# Fitting a minibinder to a pentapeptide repeat protein

Let's begin with a methionine. It sits in a loop near the end of our target sequence, from a pentapeptide repeat-containing protein of Providencia sneebia, and helices of our 66-residue minibinder gather around it. All the structures and binding effects we discuss are computed, and none has been tested at the bench.

The target: MSHTHLQHACLSGANLKFATLQYADLRNTDLTHCDLTKANLTGANLQGAILFNADLSHANLTNANLANTKLCGINLMTVIF

The starting binder: SPPNESEEDLIEAFESTMDQLGIPPKEKKKLIKQAKKIFEKKPDLTILERLKIFVKMLKEVLKKQQ

Predicted structure:
């Protein structure tokens, strides 16, 4: 069971470096200012999540659902799609 | 017509990425126009696919600057 139920959670400012979040339910989760460096978000549902100024350096977003996700302040260049 | 929220969020992510790369404002506007033109031709693209296309465009621009 690799999918985590975190929908609607407030994780603002959390250290999630190297987090294993494959197929996690992160719908409408507040991830503002999170450190998601090298996190595995493969197949995660980020619909409506707030990622303002999150650090997604080298994070894996392959097959993630990003509908209505707030992405202001992020750098996309090292993200794995 | 007013832009939808998903399109605004996408553009903000593009601008944030380009700002961190030091891309001049005039070139940023050009790249956003180019991306919007591609997305208008392919309305069924997911947000993830649009992000992939934009990152590919940026990599080409950085190659040409050298």
């Amino acid at each position: 069971m690799s999918h985590t139920h975190l929908q609607h959670a407030c994780l603002s400012g959390a250290n999630l470096k190297f987090a294993t979040l494959q197929y996690a339910d992160l719908r409408n989760t507040d991830l503002t200012h999170c450190d998601l460096t090298k996190a595995n978000l493969t197949g995660a549902n980020l619909q409506g999540a707030i990622l303002f100024n999150a650090d997604l350096s080298h994070a894996n977003l392959t097959n993630a659902n990003l509908a209505n996700t707030k992405l202001c302040g992020i750098n996309l260049m090292t993200v794995i799609f | 017509s007013p832009p939808n929220e998903s399109e605004e969020d996408l553009i903000e992510a593009f601008e944030s990425t380009m700002d961190q790369l030091g891309i001049p404002p005039k070139e940023k506007k050009k790249l956003i126009k180019q991306a919007k033109k591609i997305f208008e031709k392919k309305p069924d693209l997911t947000i993830l696919e649009r992000l992939k296309i934009f990152v590919k465009m940026l990599k080409e621009v950085l190659k040409k600057q050298q």

That methionine is Met77. The binder's first helix follows the target from Lys70 to Met77, hydrogen bonding to its backbone, while the third helix covers a largely hydrophobic patch that includes target Leu66, Leu76, Met77 and Phe81. We build each mutant on the best design so far and compare it with that design.

## S6I, A13F and L51T

In the first helix, Ser6 grazes target Asn68 and Ala13 rests on target Leu71. In the third, Leu51 meets target Leu76 and Phe81. With all three mutated, computed binding drops sharply. No reliable bound arrangement emerges. Phenylalanine may crowd the space alanine fits, but we cannot separate the mutations.

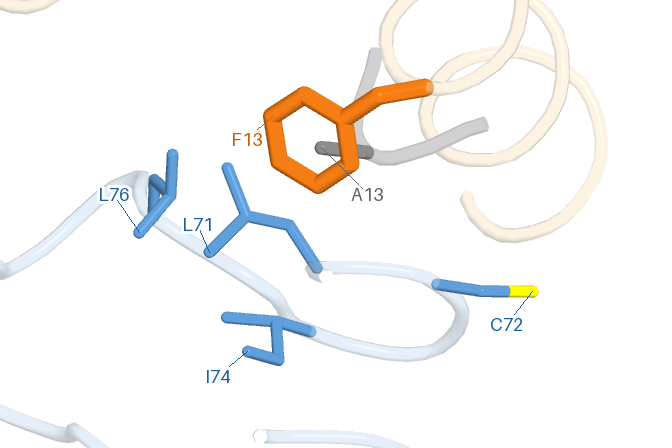
A13F beside target Leu71, Cys72, Ile74 and Leu76, with the old side chain gray, the new one orange and target residues blue. Dashes in these pictures mark polar contacts in a single prediction; the text follows the consensus of the predictions, so the two can differ.

## L62M

Leu62, late in the third helix, only brushes target Met77. With methionine there, predicted binding is essentially unchanged. The new side chain finds no lasting contact, and we keep leucine.

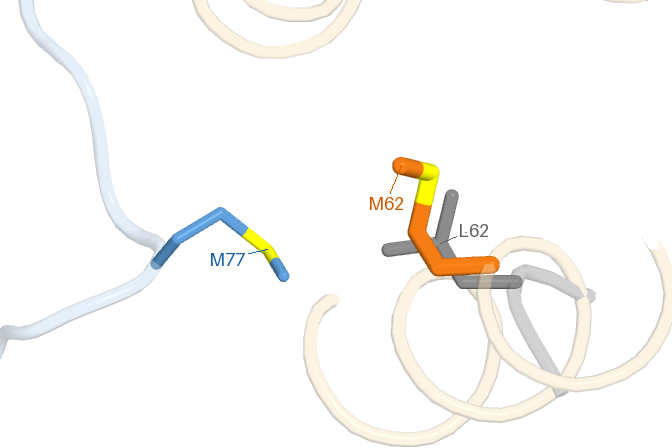
L62M near target Met77.

## L62F

Now the same leucine at the edge of target Met77 becomes aromatic. Computed binding holds about level. The ring does lie against Met77, so an added contact need not bring a gain.

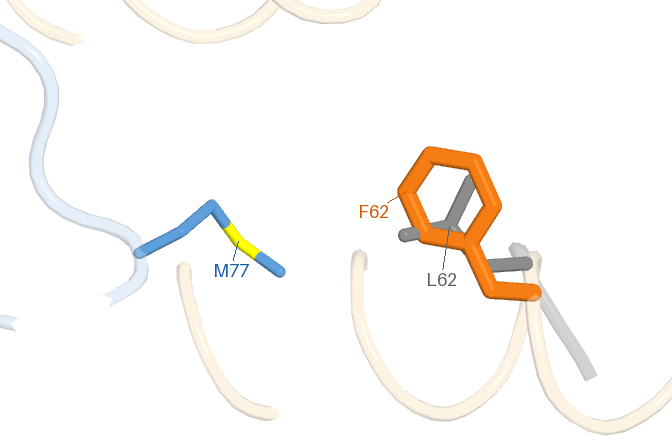
L62F near target Met77.

## L48M, K52I and K59H

Along the third helix, Leu48 touches target Leu61, Asn63, Leu66 and Phe81, while Lys52 leans on target Phe81 and Lys59 on target Met77. Predicted binding is greatly reduced in this mutant. It cannot be placed with confidence, so we have no contacts to explain the loss.

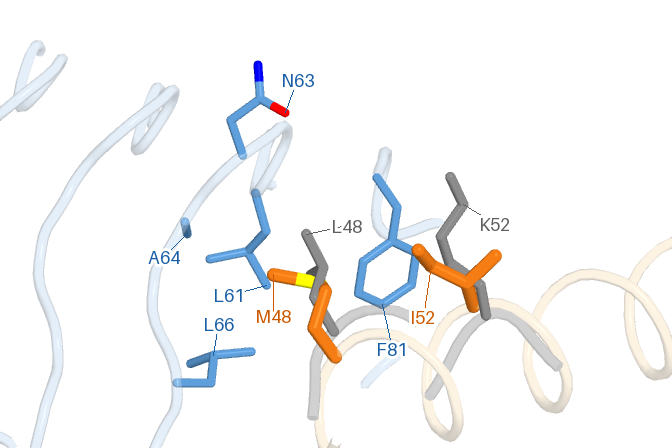
L48M and K52I with target Leu61, Asn63, Ala64, Leu66 and Phe81.

## L51F

Here we enlarge binder Leu51, which sits against target Leu76 and Phe81. Computed binding hardly moves. Phenylalanine also reaches target Leu66 and Leu71, but binder Val55 loses touch with Phe81, so gains and losses may cancel.

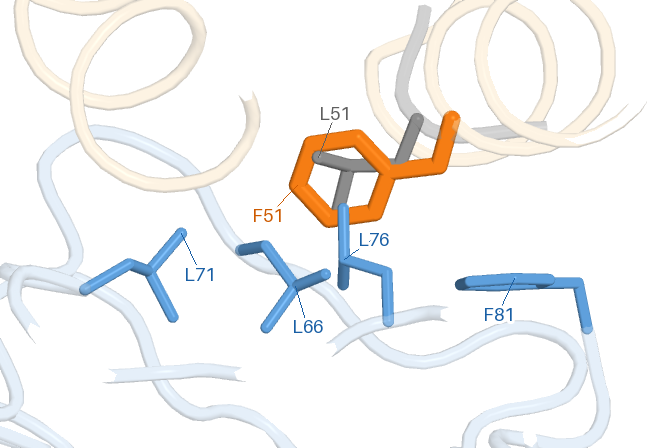
L51F among target Leu66, Leu71, Leu76 and Phe81.

## E5D

Glu5, early in the first helix, has no steady partner on the target. Shortening it leaves predicted binding about the same. Aspartate keeps the charge and just skims target Asn68, probably too little to matter.

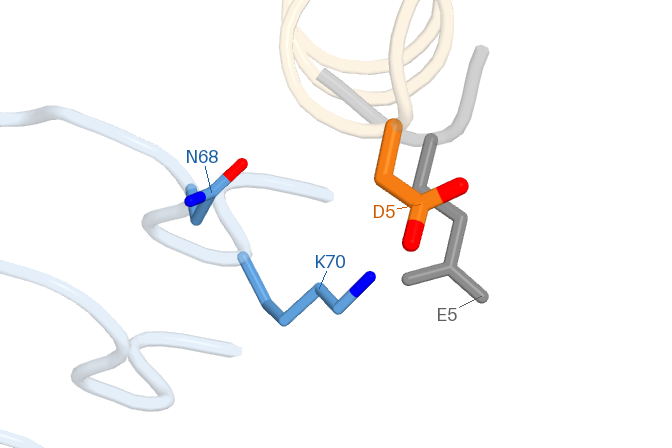
E5D near target Asn68 and Lys70.

## S16A, K52N and K59I

Ser16 in the first helix hydrogen bonds to the backbone of target Gly73, and binder Lys52 and Lys59 lie on target Phe81 and Met77. Computed binding falls steeply when we replace them. We get no trustworthy complex, and the missing hydroxyl or either missing lysine could be responsible.

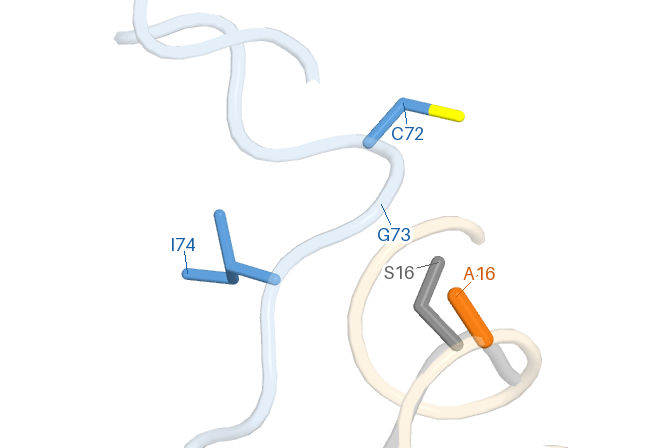
S16A laid onto the earlier design's pose, beside target Cys72, Gly73 and Ile74.

## L21N

Leu21, in the first helix, makes a hydrophobic contact with target Met77, and we swap it for a polar amide. Predicted binding is greatly improved, and this mutant replaces the starting binder as the best design so far.

Asn21 still touches Met77 and adds a hydrogen bond to target Asn75. Elsewhere, binder Leu62 settles against Met77, and binder Ser16 loses its bond to target Gly73. The likely lesson is that a similarly sized amide can satisfy a polar neighbor, as leucine cannot, while preserving the packing.

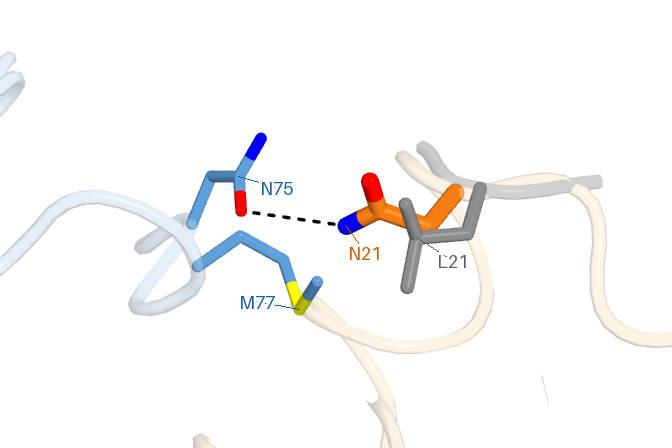
L21N with target Asn75 and Met77.

## K41E, D44G and V61A

Lys41 is in the second helix, Asp44 in the following loop and Val61 in the third helix, all without steady target contact. Computed binding stays much as it is. The replacements don't engage the target either, which probably explains the indifference.

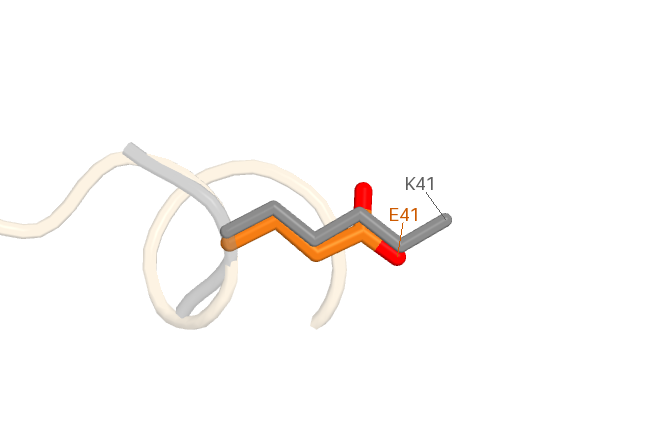
K41E, with no target residue close enough to draw.

## K64A

Lys64, near the end of the third helix, has no regular target partner. Trimming it makes no real difference to predicted binding. Alanine has no partner either, suggesting that this charge is dispensable.

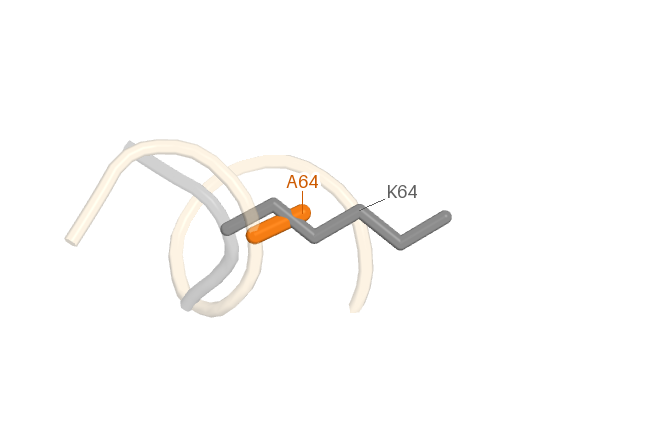
K64A, with no target residue within drawing range.

## E12Q, L48F and K59I

Glu12 in the first helix grazes target Cys72. Binder Leu48 occupies the patch around target Leu66 and Phe81, and binder Lys59 flanks target Met77. Computed binding goes down a long way.

Yet Gln12 now rests on Cys72, Phe48 adds target Ala64, and Ile59 retains Met77. The cost may lie elsewhere: binder Asn21 and Leu62 come off Met77, and binder Val55 off Phe81, as though the helices sit differently.

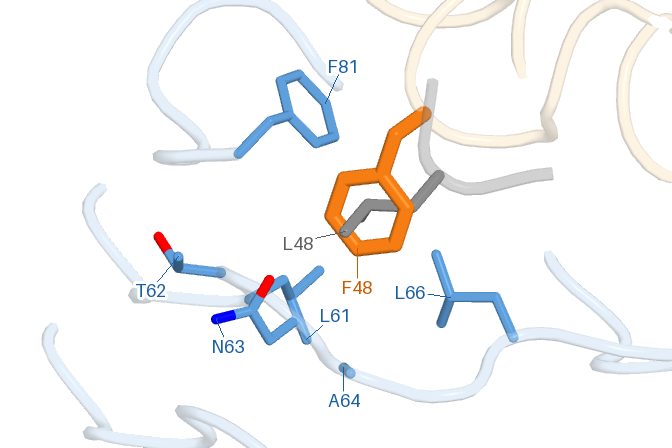
L48F with target Leu61, Thr62, Asn63, Ala64, Leu66 and Phe81.

## S6A, A13M and K52R

In the best design so far, binder Ser6 hydrogen bonds to target Asn68, while binder Ala13 and Lys52 touch target Leu71 and Phe81. These mutations reduce predicted binding severely.

Met13 and Arg52 keep those partners, but Ala6 loses the hydrogen bond, and binder Asn21 slips off target Met77. Extra bulk at position 13 may displace the helix, though nothing isolates that effect.

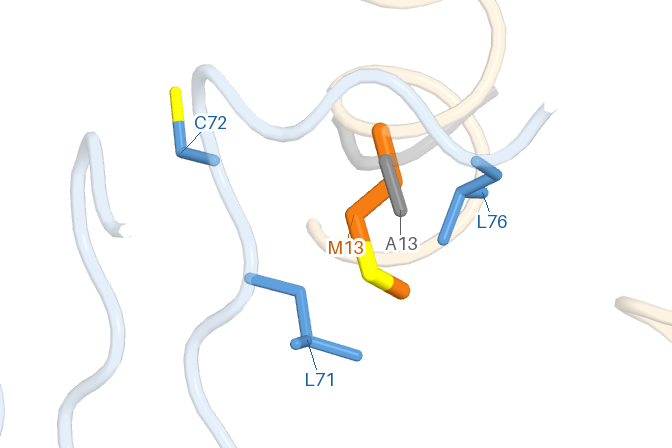
A13M beside target Leu71, Cys72 and Leu76.

## D9Q, Q20M and K59L

In the first helix, Asp9 forms a salt bridge with target Lys70, and Gln20 hydrogen bonds to the backbone of target Gly73 and Ile74. Binder Lys59 lies along target Met77. Computed binding goes down.

Gln9 trades the salt bridge for a bond to the backbone of target Leu71, and Met20 packs without hydrogen bonding. Leu59 keeps Met77, but binder Asn21 loses it. Any of these changes could contribute.

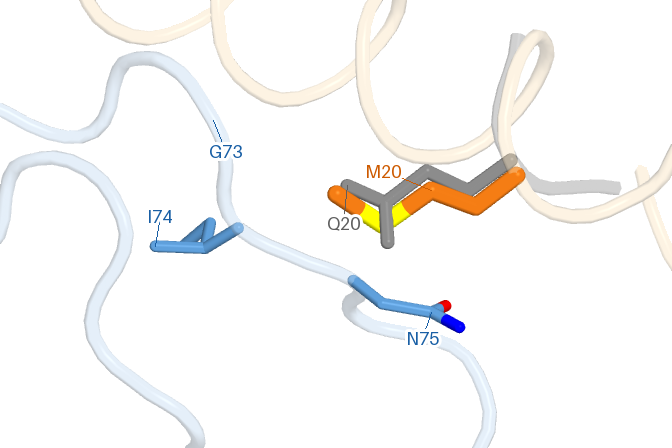
Q20M with target Gly73, Ile74 and Asn75.

## E12D, L48R and L62M

Binder Glu12 lightly touches target Cys72, binder Leu48 sits by target Leu61, Leu66 and Phe81, and binder Leu62 meets target Met77. Predicted binding comes out roughly unchanged.

Asp12 lies against Cys72, and Met62 holds Met77. Arg48 gives up Leu61 but reaches target Ala64 and keeps Leu66 and Phe81, so its long hydrocarbon stem may stand in for leucine.

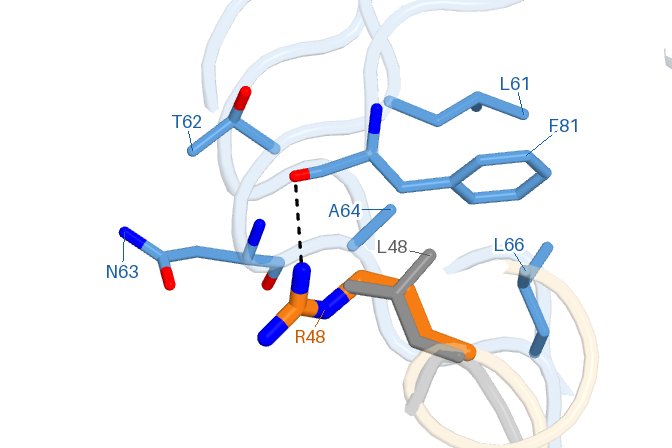
L48R with target Leu61, Thr62, Asn63, Ala64, Leu66 and Phe81.

## S6N, D9N and Q20K

These first-helix residues all make polar contacts: Ser6 with target Asn68, Asp9 with target Lys70, and Gln20 with the backbone of target Gly73 and Ile74. Computed binding goes up, and we carry all three mutations forward.

Asn6 and Asn9 hydrogen bond to the backbone of target Asn68 and Thr69, respectively. Lys20 lies along target Gly73 to Asn75 without glutamine's bonds, while binder Ser16 regains its bond to Gly73. The added backbone bonds plausibly outweigh the losses, but the credit belongs to the set.

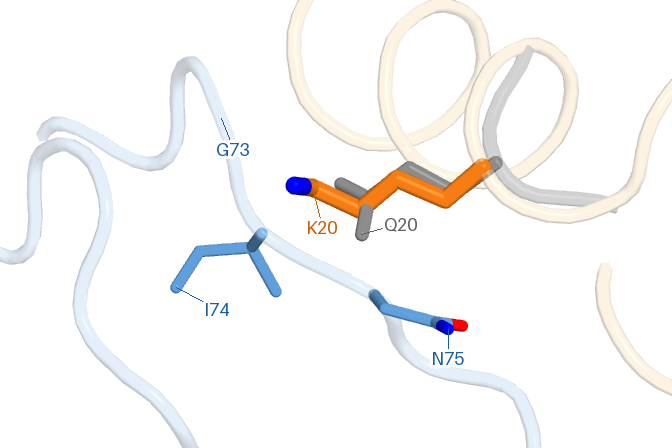
Q20K with target Gly73, Ile74 and Asn75.

## P2M, P3A and K33R

Pro2 and Pro3 in the binder's opening loop, like Lys33 in its second helix, make no lasting target contact. We see little change in predicted binding. Met2 reaches target Asn68, while binder Thr17 loses a bond to the backbone of target Ile74, perhaps an even trade.

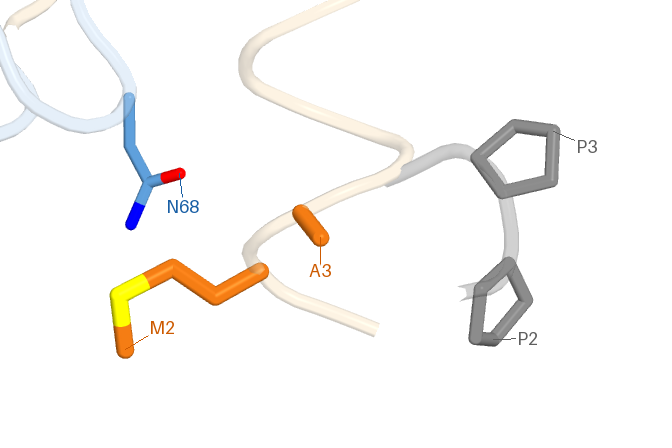
P2M and P3A near target Asn68, with the old binder laid onto the new pose.

## E5R, N6F and K52M

Binder Glu5 now touches target Asn68 and forms a salt bridge with target Lys70. Binder Asn6 bonds to the Asn68 backbone, and binder Lys52 rests on target Phe81. Predicted binding is reduced.

Arg5 and Phe6 merely brush Asn68, while Met52 stays on Phe81. Losing the salt bridge and hydrogen bond is a likely cause, though position 52 may share the blame.

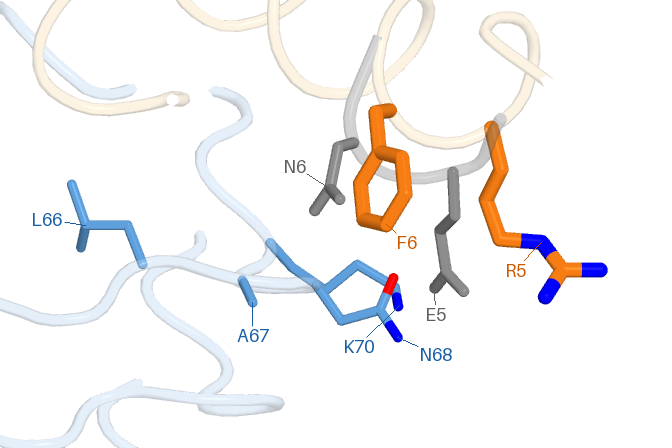
E5R and N6F near target Leu66, Ala67, Asn68 and Lys70.

## What this target asks of a binder

The best design overall carries S6N, D9N, Q20K and L21N. Its interface is confidently modeled, and its predicted binding is far better than that of the starting binder.

Its sequence: SPPNENEENLIEAFESTMDKNGIPPKEKKKLIKQAKKIFEKKPDLTILERLKIFVKMLKEVLKKQQ

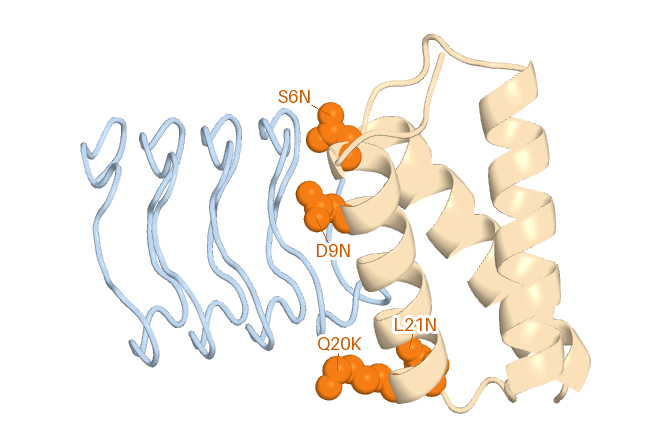
The final complex, with the target pale blue, the binder pale orange and side chains that differ from the start as orange spheres.

The predictions favor a first helix that hydrogen bonds along the target's backbone from Asn68 to Leu76, using binder Asn6, Asn9, Ser16 and Thr17, with binder Glu5 opposite target Lys70. The clearest single preference is asparagine at binder position 21, bonding to target Asn75 while touching Met77.

On the third helix, they favor keeping the hydrophobic cover that Ile47, Leu48, Leu51, Val55, Leu58 and Leu62 give to target Leu66, Met77 and Phe81. Aromatic bulk at binder position 51 or 62 brings no clear computed gain.

They lean against enlarging binder Ala13, making position 6 nonpolar, or replacing Lys52 and Lys59, whose long side chains lie on target Phe81 and Met77. Every mutant that does so has reduced predicted binding, but each carries other mutations too, so these cautions remain inferences.